# A minibinder for human cell adhesion molecule 3

The target is the Ig-like V-type domain of human cell adhesion molecule 3.

Target sequence: NLSQDDSQPWTSDETVVAGGTVVLKCQVKDHEDSSLQWSNPAQQTLYFGEKRALRDNRIQLVTSTPHELSISISNVALADEGEYTCSIFTMPVRTAKSLVTV

Starting binder: SKVEKLVEDVRAAVKELAPESPFDAEKTASRLAEIAEKYDAKLLRYVEVEDKGEPHVIFQVYYREGGKSYLLIASVNLDTREYELTLKN

Folding the sequences together gives this model.
């Protein structure tokens, strides 16, 4: 089934060594003037577009454009492992998940 | 239009609630959800963010009419209690 939805975001899984830095990259072809969002495995928002939500100094903005939201997490620990979600708030909300393995 | 009335109802609610001390985001979300339901729209979520060093709460109301989608964004600056509405389609 290739029913492509231009507003469906995509990302990929990441593997990172403890103490290292992981970059979570999320892209969308047609953003419908909506912002992308990254959230952590606990469902806390990390970034809403260029705007920081969770105050964790290890998490920094890498790229924010209408078509991409990329963030980095430095000094990764085992506790950071899990499923991160990139969301775009259309109806219905569209998501893509990145499994981060430490 | 229906979207203009939705915007004005949301503006009125945000104007009333933004200056409350303390600001109650959950109460505001509930009010916006009720307004959204009146127009067959939906409050998607709210989130606290930092914008240029200042904390804001952002509420997103989704409205669809005749195949067109609208996203109404209400932002309240938690330090100044100023608010802003932006309609995107």
């Amino acid at each position: 089934n290739l029913s492509q939805d231009d507003s469906q975001p995509w990302t990929s899984d990441e593997t990172v060594v403890a103490g290292g830095t992981v970059v979570l990259k999320c892209q969308v072809k047609d953003h419908e003037d909506s912002s992308l969002q990254w959230s952590n495995p606990a469902q806390q928002t990390l970034y809403f577009g260029e705007k920081r939500a969770l105050r964790d100094n290890r998490i920094q903005l890498v790229t924010s454009t209408p078509h991409e939201l990329s963030i980095s997490i430095s000094n990764v620990a085992l506790a950071d492992e899990g499923e991160y979600t990139c969301s775009i708030f259309t109806m219905p909300v569209r998501t893509a998940k990145s499994l981060v393995t430490v | 239009s229906k979207v203009e009335k939705l915007v004005e109802d949301v503006r009125a609610a945000v104007k009333e609630l933004a200056p409350e001390s303390p600001f109650d985001a959950e109460k505001t979300a509930s009010r916006l959800a009720e307004i959204a339901e009146k127009y067959d729209a939906k409050l998607l979520r709210y989130v606290e963010v930092e914008d240029k060093g200042e904390p804001h709460v952002i509420f997103q109301v989704y409205y669809r009419e005749g195949g067109k989608s609208y996203l109404l964004i209400a932002s309240v600056n938690l330090d100044t209690r100023e608010y802003e509405l932006t309609l995107k389609n």

All structures here, and all verdicts on whether a change helps, harms or preserves binding, are computed rather than measured.

## The binder's first and second strands

Q: In the binder's first strand, L44 rests against target F89. What does L44V do?

A: The change is predicted to be damaging, so the starting binder remains the working design. The mutant cannot be placed reliably on the target, which leaves no contacts to explain the result.

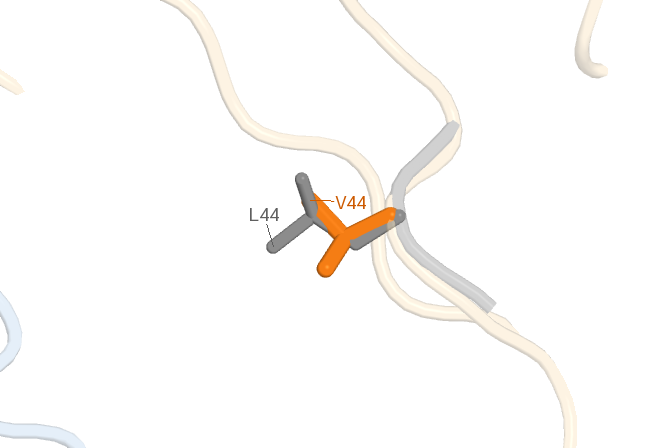
L44V, with the old binder overlaid on the new pose; close-ups show the old side chain in gray, the new in orange and any target residues in blue. These views use one predicted model apiece and draw its polar contacts as dashes; the text follows the consensus of the predictions, so the two can differ.

Q: Binder R45 hydrogen-bonds to target Q37 and T45 and lies against F89. How does R45L fare?

A: It is predicted to be advantageous and joins the working design. Leucine gives up the hydrogen bonds and touches target F48 and F89. Nonpolar contact with these rings may help, as may removing the positive charge.

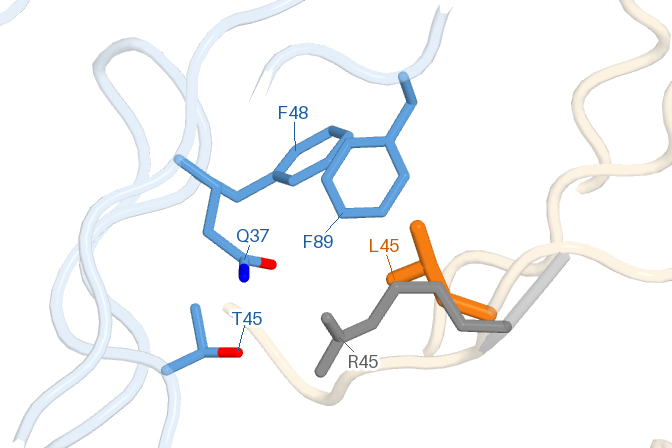
R45L with target Q37, T45, F48 and F89.

Q: On the second strand, binder Q60 touches target F48, and binder Y62 touches target M91. What happens with Q60L and Y62V together?

A: The pair is predicted to be strongly advantageous, and both are kept. L60 meets target F48 and F89, while V62 meets target T90 and M91. Binder L44, R64 and L71 gain contacts with target V93, M91 and F89 respectively, although binder L45 leaves target F48. Compact nonpolar side chains probably fit this hydrophobic patch more closely, but neither change can be credited alone.

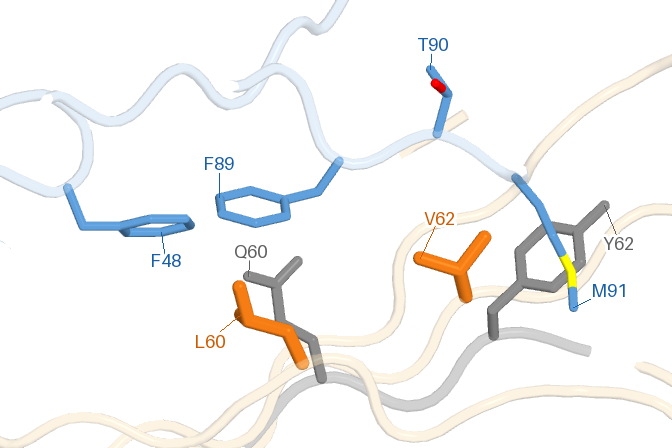
Q60L and Y62V with target F48, F89, T90 and M91.

## The first strand and the loops

Q: Binder K42, in the first strand, only grazes target M91. Does K42V make a difference?

A: The prediction is that it is tolerated, with binding about the same, and the working design keeps K42. Valine settles against target M91, and binder E50 gains a salt bridge to target R52, but binder V62 and R64 lose contact with target T90 and M91. The gains and losses may cancel.

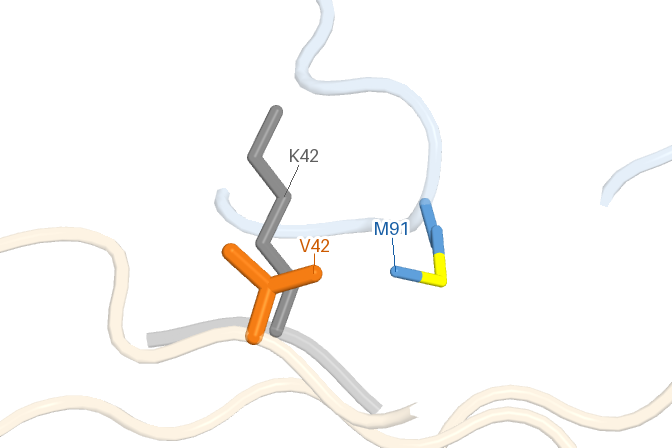
K42V with target M91.

Q: Binder D51 lies against target K51, while N89, at the binder's tail, brushes target E32 and D33. What of D51Q with N89Y?

A: This mutant is predicted to be tolerated, with no clear gain, and is not carried forward. Q51 still touches target K51, and the tyrosine hardly engages the two acidic residues. A negative charge at binder position 51 seems dispensable.

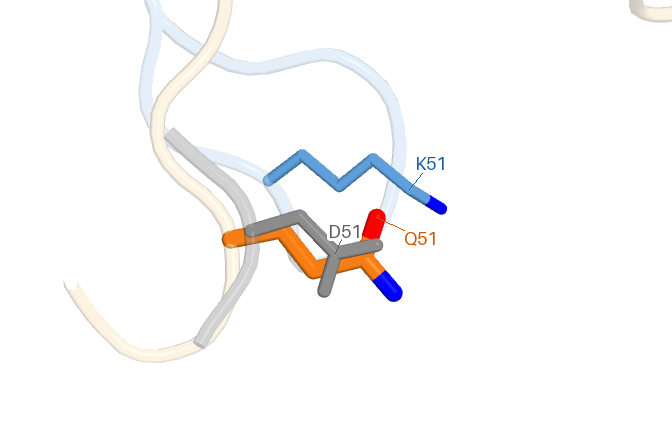
D51Q with target K51.

Q: A41 sits in a binder loop, just within reach of target M91. What follows from A41W?

A: A damaging effect is predicted, and alanine stays. Tryptophan finds no lasting target contact. New salt bridges form elsewhere, but binder V62 and L71 lose target T90 and F89, and binder D51 approaches the like-charged target E50. The large ring may disturb how the binder sits.

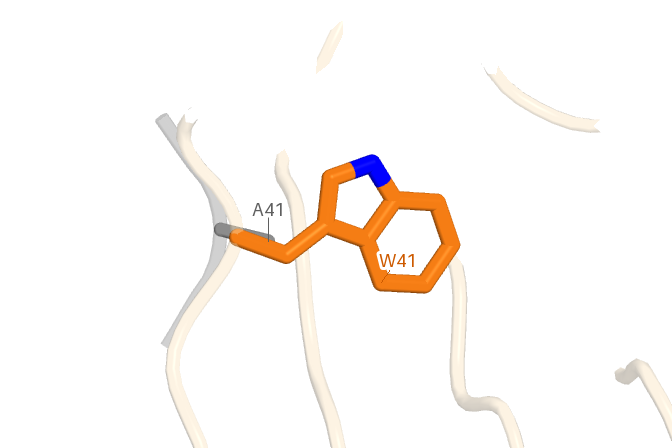
A41W in the binder.

Q: Binder loop residue D40 skims target M91, and binder L45 contacts target F89. How do D40G and L45E fare together?

A: They are predicted to be advantageous, and the working design takes both. G40 remains marginal to target M91, and E45 only brushes target Q37, T45 and F89, so the contacts do not explain the gain. Position 45 apparently need not be hydrophobic, though either change could be responsible.

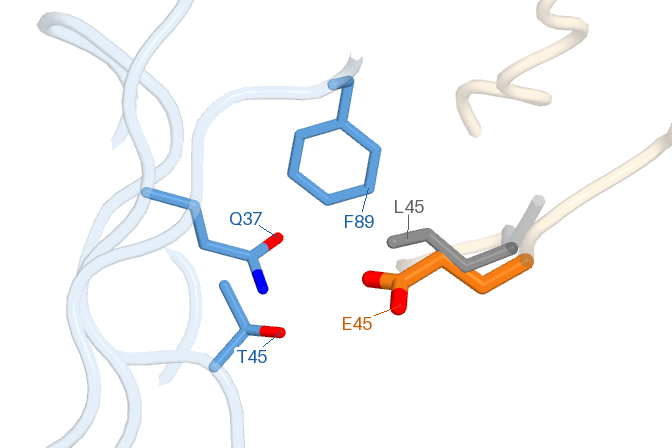
L45E with target Q37, T45 and F89.

## The third and fourth strands

Q: Binder L71, in the third strand, leans on target F89. What does L71F bring?

A: It is predicted to be severely damaging, and leucine is retained. Phenylalanine still reaches target F89, but the binder shifts: its L44 loses target F89 and V93, and its L60 loses F89. The bulkier ring probably pushes its neighbours off their shared partner.

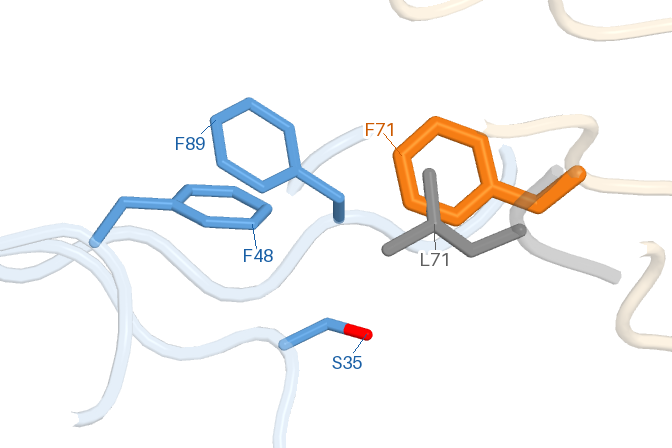
L71F with target S35, F48 and F89.

Q: In the fourth strand, binder K88 lies against target D33 and hydrogen-bonds to S35. What is the effect of K88L?

A: The predicted effect is damaging, so lysine stays. Leucine keeps the contact with target D33 but cannot make the hydrogen bond, and binder V49 loses target A53. An amino group likely suits this polar, acidic loop better.

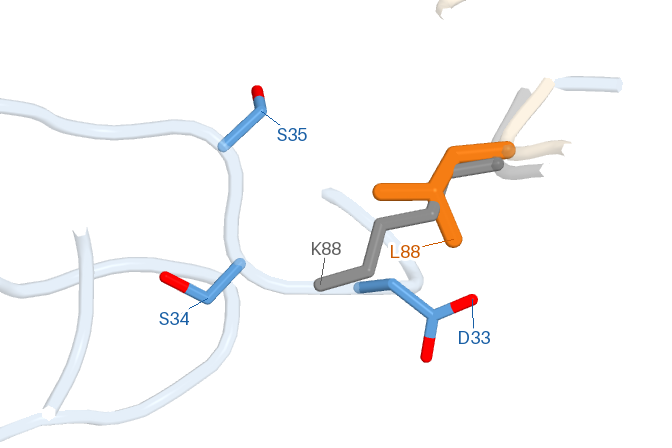
K88L with target D33, S34 and S35.

Q: Binder I73, in the third strand, touches target F48, while binder K88 meets target D33 and S35. What about I73E with K88D?

A: Together they are predicted to be damaging, and neither is adopted. E73 hydrogen-bonds to target S35 and still touches F48, while D88 stays by target D33 without bonding to S35. Placing one carboxylate beside an aromatic ring and another beside an acid could each carry a cost.

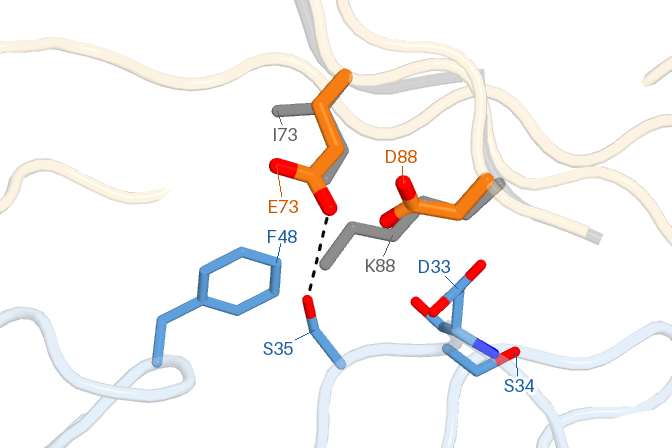
I73E and K88D with target D33, S34, S35 and F48.

## Across the second strand to the first

Q: Binder V62 now contacts target F89 and M91. How does V62L compare?

A: Leucine is predicted to be damaging, and the working design keeps valine. L62 touches target T90 and M91 but not F89, and binder K88 loses its hydrogen bond to target S35. The longer side chain may seat the sheet less well.

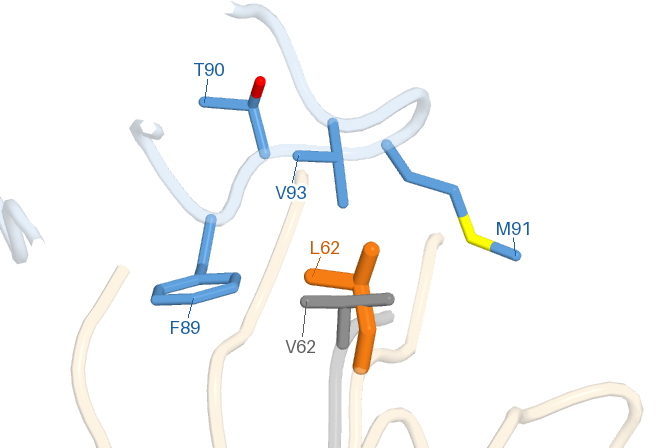
V62L with target F89, T90, M91 and V93.

Q: Binder Y63 scarcely reaches target M91, while its neighbour V62 touches target F89 and M91. What if Y63I accompanies V62L?

A: This mutant too is predicted to be damaging and is set aside. L62 again meets target T90 and M91, and I63 has no stable target contact. Binder E45 gains a hydrogen bond to target T45, but binder K88 again loses its bond and binder R64 leaves target M91. The resemblance to V62L alone suggests that leucine is the liability.

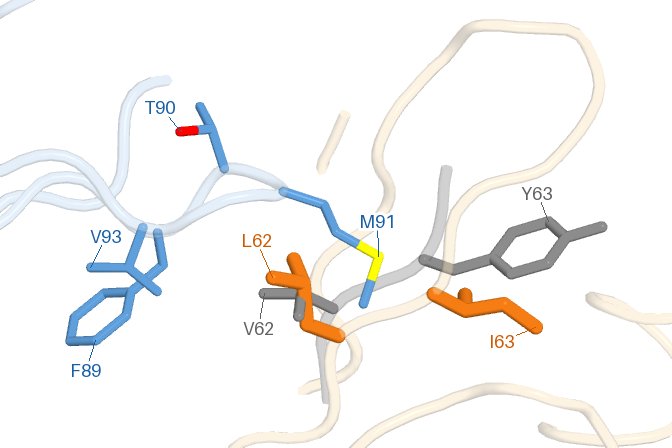
V62L and Y63I with target F89, T90, M91 and V93.

Q: Binder E48, in the first strand, makes only glancing contact with target A53, as binder Y63 does with target M91. What comes of E48A with Y63I?

A: The pair is predicted to be slightly advantageous, and both are carried forward. A48 grazes target R52 and A53, and I63 grazes target M91. Such faint contacts neither explain the small gain nor show which change supplies it.

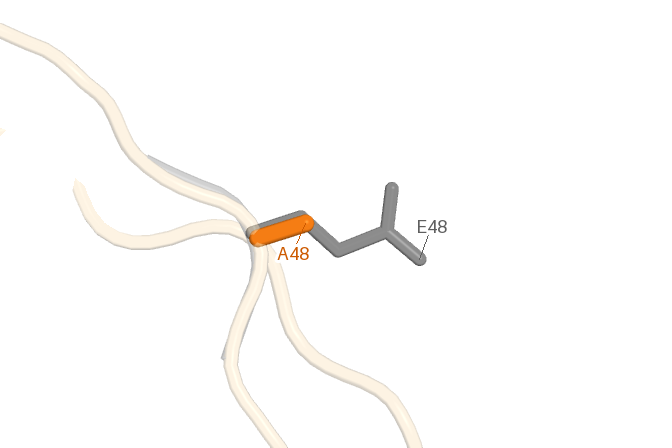
E48A in the binder.

Q: Binder L44 now rests on target F89 and V93. What does L44A do?

A: Alanine is predicted to be advantageous and enters the working design. It keeps target F89 and loses V93, while binder R64 comes near the like-charged target R94. These contacts offer no clear reason for the gain. Smaller is not simply better, since valine was predicted to be damaging in the starting binder; its branched shape or its different neighbours may matter.

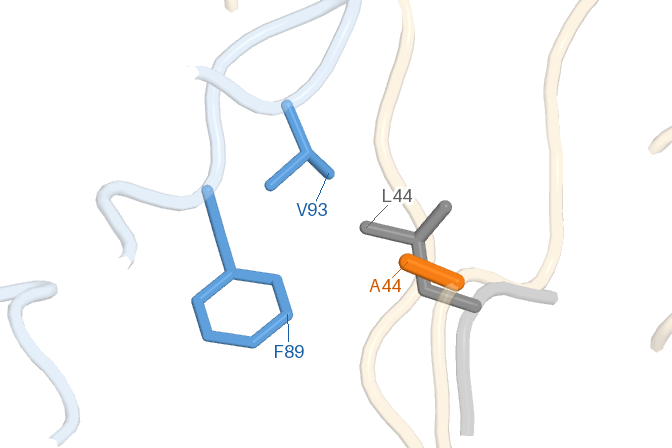
L44A with target F89 and V93.

## The whole interface

This last working design is the best overall. It has a confidently modelled interface and is predicted to bind far better than the start, from which it differs by D40G, L44A, R45E, E48A, Q60L, Y62V and Y63I.

Final binder: SKVEKLVEDVRAAVKELAPESPFDAEKTASRLAEIAEKYGAKLAEYVAVEDKGEPHVIFLVVIREGGKSYLLIASVNLDTREYELTLKN

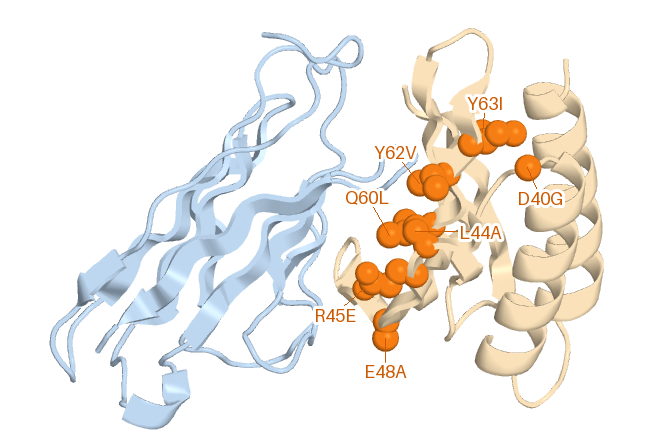
The final complex, with the target pale blue, the binder pale orange and side chains that differ from the start as orange spheres.

The predictions favor aliphatic side chains of modest size over the target's F48, F89, T90 and M91. Binder I58, L60 and I73 cover target F48, while binder A44, L60, V62 and L71 surround target F89. Binder V62 also reaches target T90 and M91.

Polar contacts frame this patch. In the final model, binder E45 hydrogen-bonds to target Q37 and T45, binder R64 and S69 bond to the backbone of target M91, and binder E50 pairs backbone to backbone with target R52. Lysine is favored at binder position 88, beside target D33.

On the binder, the predictions argue against added bulk at 41, 62 and especially 71, valine at 44 in the starting context, leucine at 88, and acids at 73 and 88 together.